# Fitting a minibinder to a Deinococcus Roadblock/LC7 protein

How does a small protein grip a surface that is partly oily and partly polar? Our target, a Roadblock/LC7 domain-containing protein from Deinococcus, offers a largely helical site where tryptophan and leucine lie among charged side chains, glycines and accessible backbone. A binder must cover the greasy patches while replacing the hydrogen bonds that polar groups lose when water leaves.

Target sequence: MSVRLEPLLTALRELFGPRLGFGEVQEGDREVVILWDGRIDSVVGLAEGELENAAWQLLSTAQDIWLRGLGGEGTHPGAWATASPEIVVEATGLRLVLLQGEREIASVTVPNRKQERGRGP

Starting minibinder sequence: SREEREAFLKYRIRRAIEWAREAKGNPETFDLALAHLLNLIHQLSKYTGIEASRTETEVIVRLRDRGGAVYRYPNDPFKLDGFFDHIEELIAQ

Predicted starting complex, target first:
């Protein structure tokens, strides 16, 4: 698997919107600081092993933070509030999915790192 | 792994219980917090056999692996501490 942490965090912001934020990260980091409206909400220690497990942790945590943030303001988050987060491993990357039963109600794809991306001329 | 997902779901459930306890004074927020908690318990149920649901009047816990034991709690924000305590005990095991 060649998906990187920074593109994963970018995909989470695309999925949950701009109120969700993250602290600066580098390859190899084992913790992610998560922000809501620019304020630190939590620090997530990433599971060891495959990035798929870390992605599931982050997707799950992002959903919880998003729900608590919107719910605390009286905004109803709809079906997303009770969706099940899953990660689908594909040949080309990871797909971050929110499921209502077997139905995908939202998704975003994080492509694998390009292995042949060199510096241009 | 299954063990990592199970542990993380248990962590999320503890955090969801904290939120539900904080939300007791706000019926709309509490309803959402309880719905979320029940969803997390549902996700955990494939690992543990702990099931929870609600009707208009009750919150119901079913323990699939323990002879199908059933526990009932009033569906009232101010009467659900026993339910929260019971879930916390079950996930600590």
């Amino acid at each position: 698997m060649s998906v990187r942490l920074e593109p994963l965090l970018t995909a989470l912001r695309e999925l949950f919107g701009p109120r969700l934020g993250f602290g600066e990260v580098q390859e190899g980091d084992r913790e992610v600081v998560i922000l809501w409206d620019g304020r630190i909400d939590s620090v997530v220690g990433l599971a060891e092993g495959e990035l798929e497990n870390a992605a599931w942790q982050l997707l799950s945590t992002a959903q919880d933070i998003w729900l608590r943030g919107l719910g605390g303001e009286g905004t109803h988050p709809g079906a997303w509030a009770t969706a099940s987060p899953e990660i689908v491993v594909e040949a080309t990357g990871l797909r971050l999915v929110l499921l209502q039963g077997e139905r995908e109600i939202a998704s975003v794809t994080v492509p694998n790192r390009k292995q042949e991306r060199g510096r241009g001329p | 792994s299954r063990e990592e997902r199970e542990a993380f779901l248990k962590y999320r459930i503890r955090r969801a219980i904290e939120w539900a306890r904080e939300a007791k004074g706000n019926p709309e927020t509490f309803d959402l917090a309880l719905a979320h908690l029940l969803n997390l318990i549902h996700q955990l149920s494939k690992y543990t056999g702990i099931e929870a649901s609600r009707t208009e009047t009750e919150v119901i816990v079913r323990l699939r692996d323990r002879g199908g034991a059933v526990y009932r709690y009033p569906n009232d924000p101010f009467k659900l501490d026993g339910f929260f305590d019971h879930i916390e005990e079950l996930i600590a095991q």

Every structure and outcome here is a computational prediction, and none comes from an assay.

The 93-residue binder meets the site with its first two helices. Each design makes one edit to the parent, meaning the best binder so far, and is compared with it.

## Design 1: L32I

Q: Leu32, in the binder's second helix, packs against the target's Leu67 and Pro77. Is L32I likely to make the binder stickier?

A: No, it is likely unchanged, and the parent stays. Ile32 keeps Pro77 and exchanges Leu67 for the target's Gly71. Elsewhere, binder Arg12 gains a hydrogen bond to target Gln63, while binder Leu9 leaves target Trp56. An equally large hydrocarbon seems an even trade.

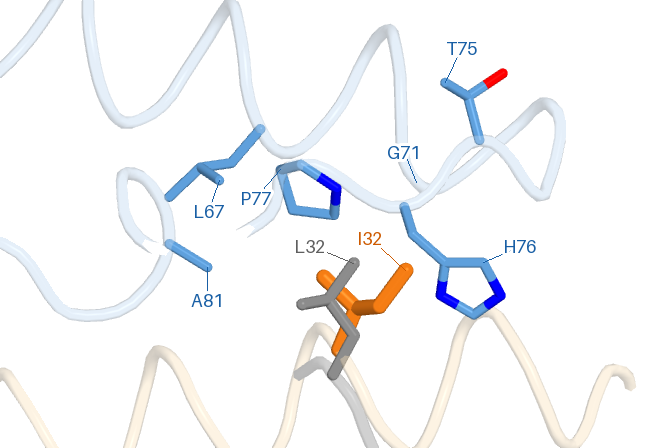
L32I near the target's Leu67, Gly71 and Pro77, with the old side chain gray, the new one orange and target residues blue. Each close-up shows one of several predicted models, with close polar atoms joined by dashes; some don't hold up in repeat predictions, and the text doesn't count them.

## Design 2: S1H

Q: Ser1, at the binder's tip, only grazes the target's Asn53. Does S1H reduce the binder's hold?

A: No, the predicted hold is unaffected, and the edit is dropped. Histidine also just brushes Asn53, so its ring apparently finds little to do.

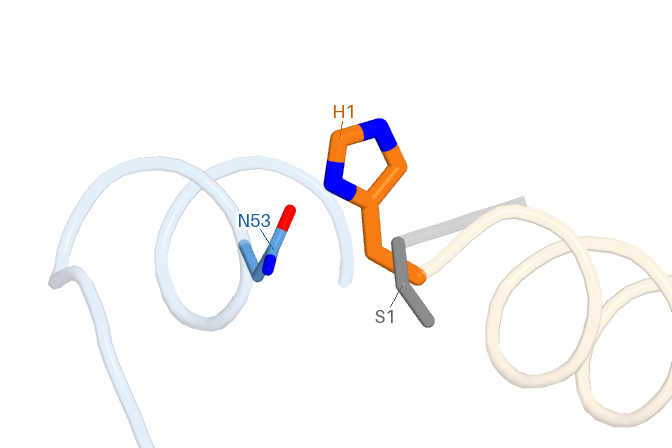
S1H beside the target's Asn53.

## Design 3: H36S

Q: His36, in the binder's second helix, hydrogen-bonds to the target's Asp64 and lies against its Leu67. What is the binding consequence of H36S?

A: Greatly reduced binding is predicted, so the parent stands. The complex has no reliable modelled arrangement, leaving no new contacts to interpret. Histidine offers both a polar nitrogen and a flat packing surface, and serine is probably too short to replace either.

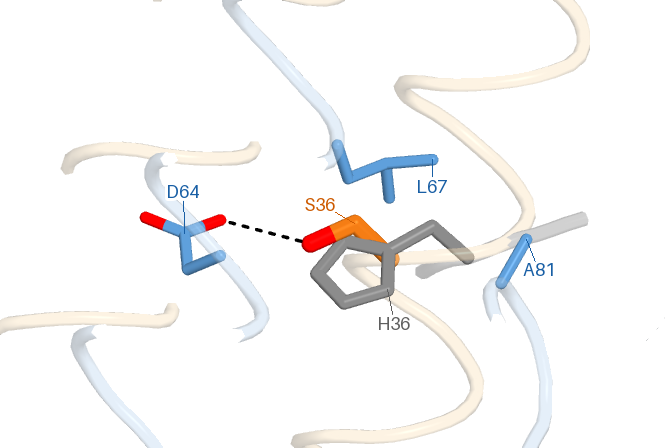
H36S with the target's Asp64, Leu67 and Ala81.

## Design 4: N39D

Q: One turn along, binder Asn39 rests on the target's Thr82 and hydrogen-bonds to the backbone of Thr82 and Ala83. Does N39D raise binding?

A: It doesn't; it lowers predicted binding and is discarded. Asp39 makes no lasting contact with the target. Aspartate has nearly the same shape as asparagine, but it cannot ordinarily donate hydrogen bonds, and its charge would likely be unwelcome beside backbone carbonyls.

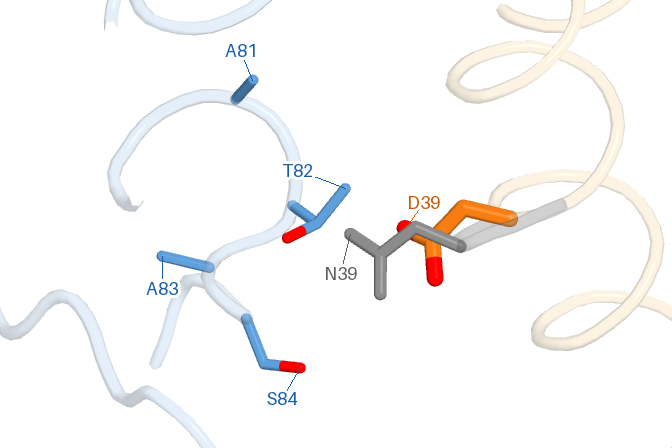
N39D with the target's Ala81, Thr82, Ala83 and Ser84.

## Design 5: R5M

Q: Arg5, in the binder's first helix, lies against the target's Trp56. Might R5M make this a weaker binder?

A: Yes, a weaker binder is predicted, and we keep the parent. Met5 touches the target's Asn53, Trp56 and Gln57, but the pose shifts. Binder Glu4 reaches target Ala47 and the Glu48 backbone, and binder Arg12 bonds to the target's Ser60 backbone, while binder Asn39 loses target Thr82. Arginine's charged head, well suited to an aromatic ring, may help set the helix in place.

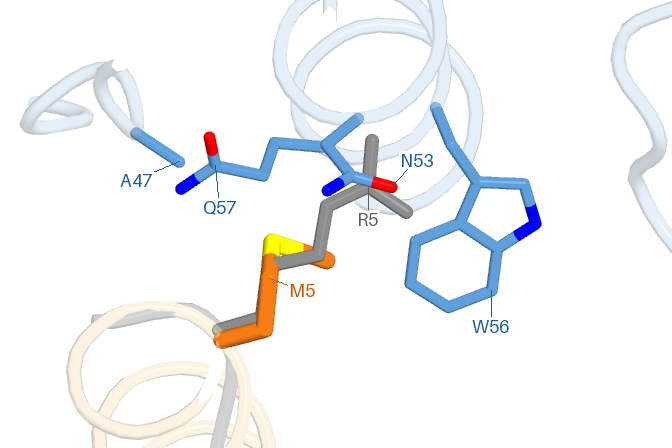
R5M with the target's Ala47, Asn53, Trp56 and Gln57, the old binder laid onto the new pose.

## Design 6: L32M

Q: We return to binder Leu32, seated on the target's Leu67 and Pro77. Would L32M disrupt binding?

A: Yes, predicted binding suffers, and the edit is set aside. Met32 leaves both partners for the target's Gly71 and His76. Isoleucine gave up Leu67 without penalty, so the likelier problem is a longer chain that overshoots its seat on Pro77.

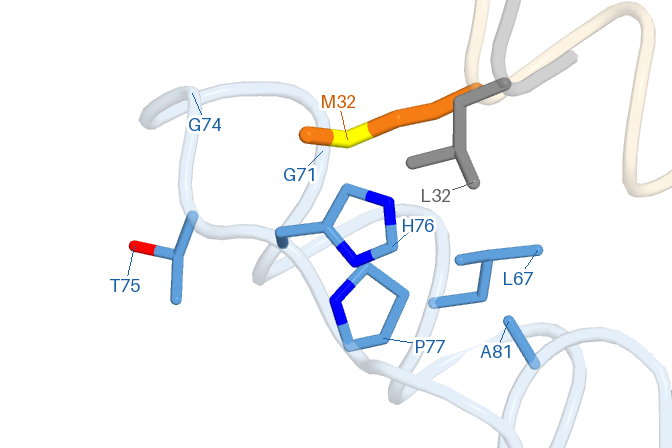
L32M among the target's Leu67, Gly71, His76 and Pro77.

## Design 7: F8Q

Q: Phe8, in the binder's first helix, covers the target's Trp56 and Gln57. Is F8Q likely to make the binder stickier?

A: No, it is likely less sticky, so Phe8 remains. Gln8 keeps both partners and adds a hydrogen bond to the Gln57 backbone. That bond may not repay the nonpolar surface lost, since an amide already bonds well to water.

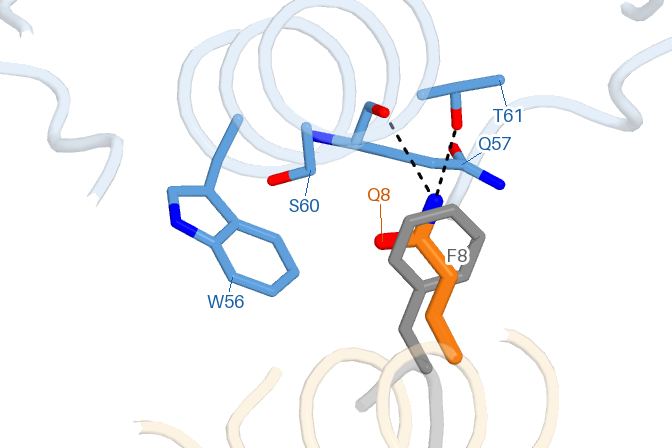
F8Q with the target's Trp56, Gln57, Ser60 and Thr61.

## Design 8: S1N

Q: Binder Ser1 makes only glancing contact with the target's Asn53. Does S1N loosen the hold?

A: No, the modelled hold is about the same, and the parent stays. Asparagine merely skims Asn53, as histidine did, suggesting that this end of the chain contributes little.

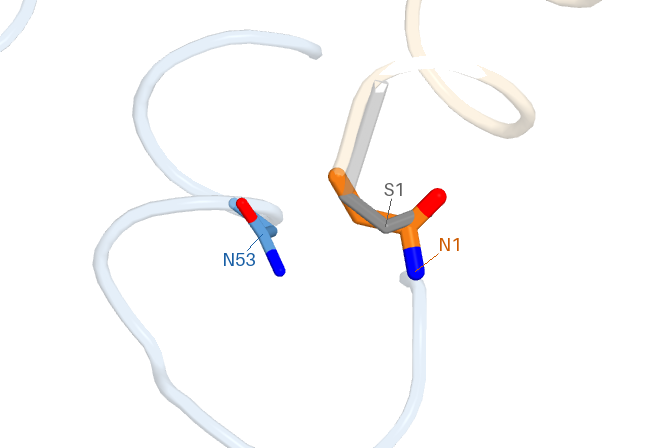
S1N beside the target's Asn53.

## Design 9: A35L

Q: Ala35, in the binder's second helix, hardly reaches the target's Thr82. How does A35L affect binding?

A: Predicted binding is essentially unaltered, and the edit is not kept. Leu35 does pack against Thr82, but covering this small, partly polar side chain seems to earn little.

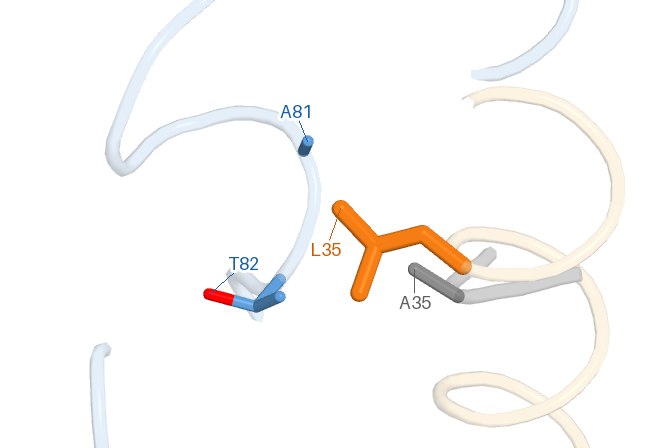
A35L with the target's Ala81 and Thr82.

## Design 10: A35Q

Q: Take binder Ala35 again, just within reach of the target's Thr82. Does A35Q raise binding?

A: It doesn't; computed binding is flat, and Ala35 stays. Gln35 also settles against Thr82, while binder Thr29 loses its hydrogen bond to the target's Gly71 backbone. With oily and polar replacements faring alike, this position appears permissive.

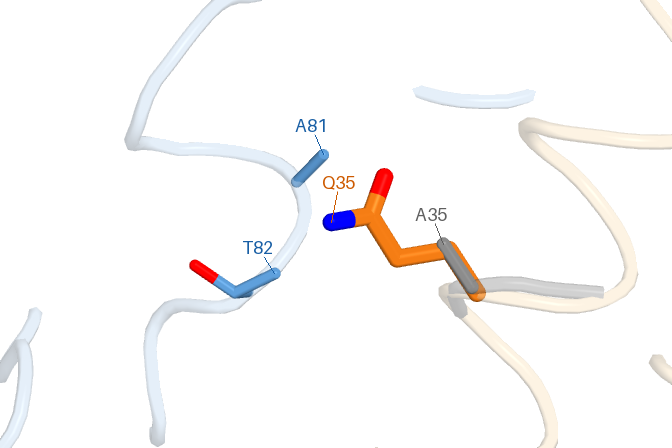
A35Q with the target's Ala81 and Thr82.

## Design 11: L32Y

Q: Binder Leu32 still lies on the target's Leu67 and Pro77. Might L32Y make a weaker binder?

A: Yes, it is predicted to be weaker, and the parent is retained. Tyr32 keeps Pro77, loses Leu67 and reaches the target's His76, so touching Pro77 is not enough. Methionine and tyrosine both extend farther than leucine or isoleucine, which suggests that this spot suits a compact side chain.

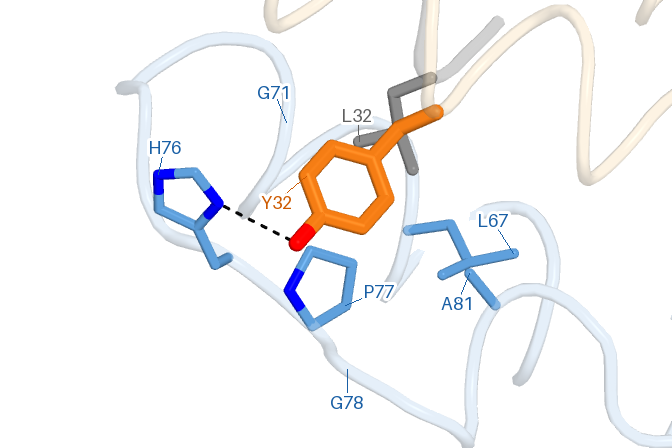
L32Y among the target's Leu67, Gly71, His76 and Pro77.

## Design 12: F8K

Q: Binder Phe8 rests its ring on the target's Trp56 and Gln57. Would F8K disrupt binding?

A: No, predicted binding looks undisturbed, though without a gain the parent stays. Lys8 keeps both contacts and hydrogen-bonds to the target's Thr61, while binder Leu9 slips off Trp56. A ring is apparently not essential. Lysine's longer hydrocarbon stem may stand in for it better than glutamine's does.

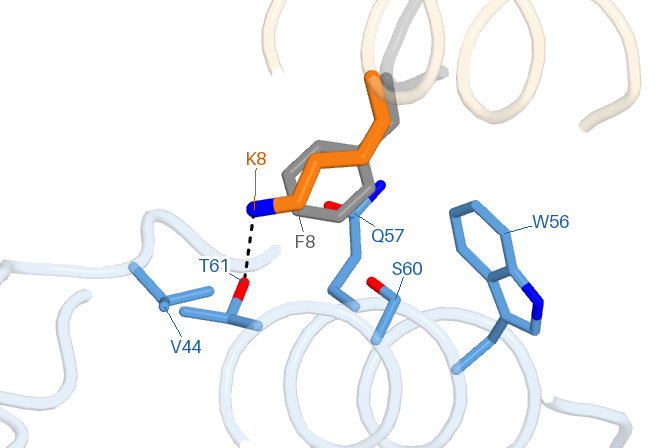
F8K with the target's Val44, Trp56, Gln57, Ser60 and Thr61.

## Design 13: L9I

Q: Leu9, in the binder's first helix, also touches the target's Trp56. Is L9I likely to make the binder stickier?

A: Yes, likely stickier, and this design becomes the parent. Ile9 packs against the same tryptophan, so the contacts alone do not explain the gain. Branching nearer the backbone may give a snugger fit to the ring.

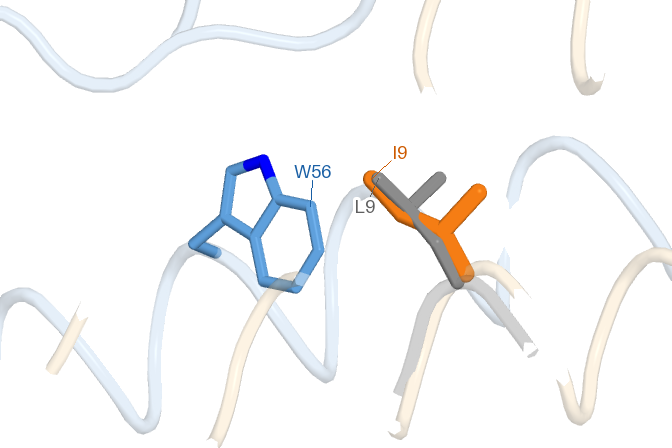
L9I beside the target's Trp56.

## Design 14: R12K

Q: Arg12, in the binder's first helix, lies against the target's Ser60 and forms a salt bridge with its Asp64. Does R12K reduce the hold?

A: Yes, the predicted hold is reduced, so the L9I parent stands. Lys12 preserves both interactions and adds hydrogen bonds to Ser60, including its backbone. Nothing there accounts for the loss, though arginine's broad, flat head may pair with aspartate better than lysine's amine does.

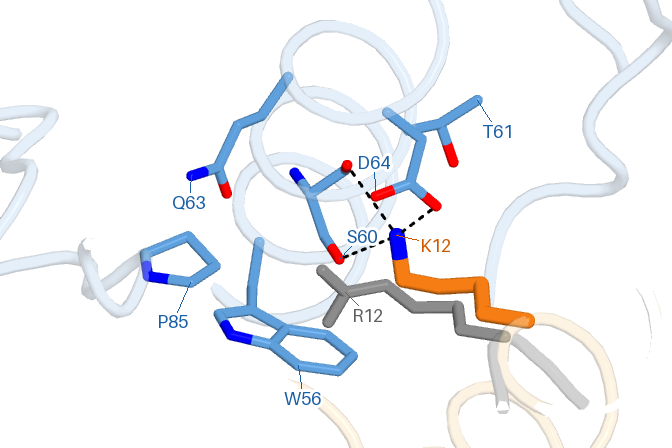
R12K with the target's Ser60, Gln63 and Asp64.

## Design 15: E4S

Q: Glu4, early in the binder's first helix, brushes the target's Ala47 and Asn53. What does E4S do to binding?

A: Binding is predicted to stay level, and the edit is left behind. Ser4 grazes only Ala47. Neither length nor negative charge seems to count for much at this fringe.

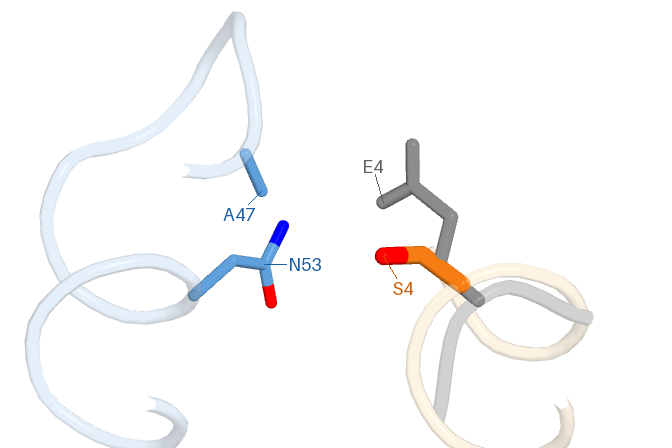
E4S with the target's Ala47 and Asn53.

## Design 16: R5L

Q: In the current parent, binder Arg5 packs against the target's Trp56 and also forms salt bridges with its Glu52 and Glu86. Does R5L raise binding?

A: It doesn't; it lowers predicted binding sharply and is rejected. Leu5 loses all these partners and meets the target's Ala47, Asn53 and Gln57 instead. The pose shifts, bringing binder Ser1 and Glu4 to the target's Ala47–Glu48 loop. Methionine caused a similar drift, so arginine's reach and charge probably help position this helix.

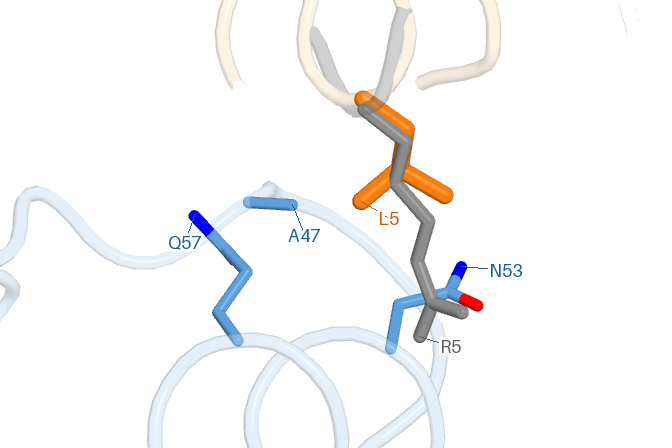
R5L with the target's Ala47, Asn53 and Gln57, the old binder laid onto the new pose.

## Design 17: T29E

Q: Thr29, in the binder's second helix, hydrogen-bonds to the backbone of the target's Gly71. Might T29E make a weaker binder?

A: Not weaker; it is predicted to be stronger, and the new parent is L9I/T29E. Glu29 gives up that bond and lies across the target's Gly71 and Gly72, while binder His36 gains packing against target Asp64. Glycines leave the backbone exposed, and glutamate's longer stem may cover it better. Glutamate also generally favors helices more than threonine does.

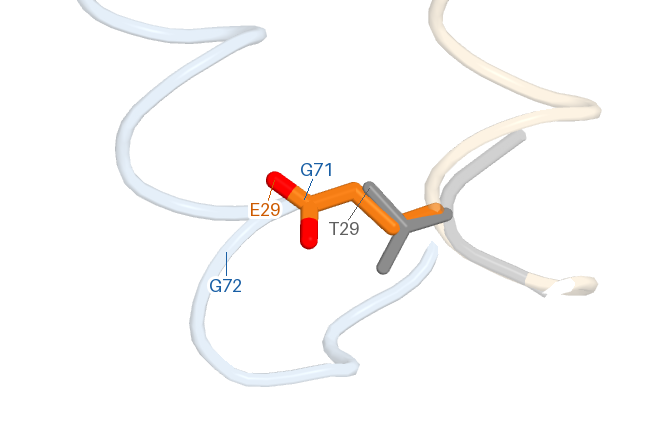
T29E with the target's Gly71 and Gly72.

## Design 18: L40I

Q: Leu40, in the binder's second helix, scarcely contacts the target's Asp64. Would L40I disrupt binding?

A: No, it enhances predicted binding and is carried forward. Ile40 is just as marginal a contact, but binder Phe8 now also packs against the target's Val44. The benefit may be indirect, perhaps through a small change in how the binder's helices sit together.

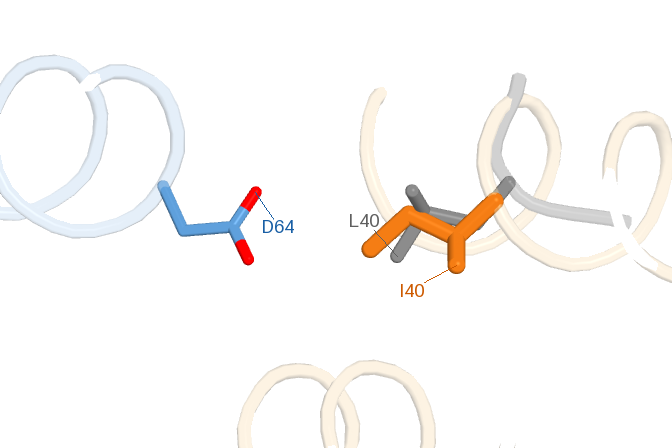
L40I near the target's Asp64.

## What this target wants

The best design overall is L9I/T29E/L40I. It is predicted to bind far better than the starting binder, and its interface is modelled with confidence.

Final sequence: SREEREAFIKYRIRRAIEWAREAKGNPEEFDLALAHLLNIIHQLSKYTGIEASRTETEVIVRLRDRGGAVYRYPNDPFKLDGFFDHIEELIAQ

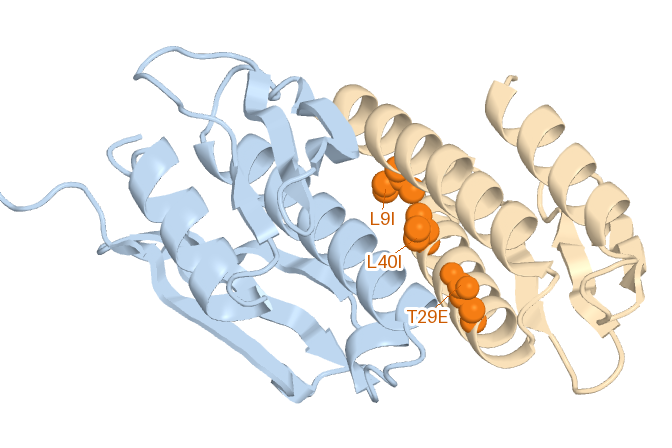
The final complex, with the target pale blue, the binder pale orange and side chains that differ from the start as orange spheres.

On the binder's first helix, the predictions favor surrounding the target's Trp56 with arginine at position 5, isoleucine at 9 and phenylalanine at 8, where lysine is tolerated. They prefer arginine to lysine at 12, opposite target Asp64. In the final model, binder Trp19 also covers target Leu67 and Arg68, binder Glu22 pairs with Arg68, and binder Arg15 pairs with target Asp41 despite lying near Arg68's like charge. No edit tests those positions.

On the second helix, the predictions favor histidine at 36 against the target's Asp64 and Leu67, and asparagine at 39 for the target's Thr82–Ala83 backbone. They also favor a compact, branched hydrocarbon at 32 beside target Pro77, glutamate at 29 over the target's glycines, and isoleucine at 40. Binder positions 1, 4 and 35 appear indifferent to the edits tried.

Above all, the predictions argue against shrinking binder His36 to serine or replacing binder Arg5 with an oily side chain. They also disfavor glutamine at 8, longer side chains at 32 and a negative charge at 39. Extra hydrogen bonds do not reliably improve predicted binding here, whereas a change of shape as small as leucine to isoleucine can.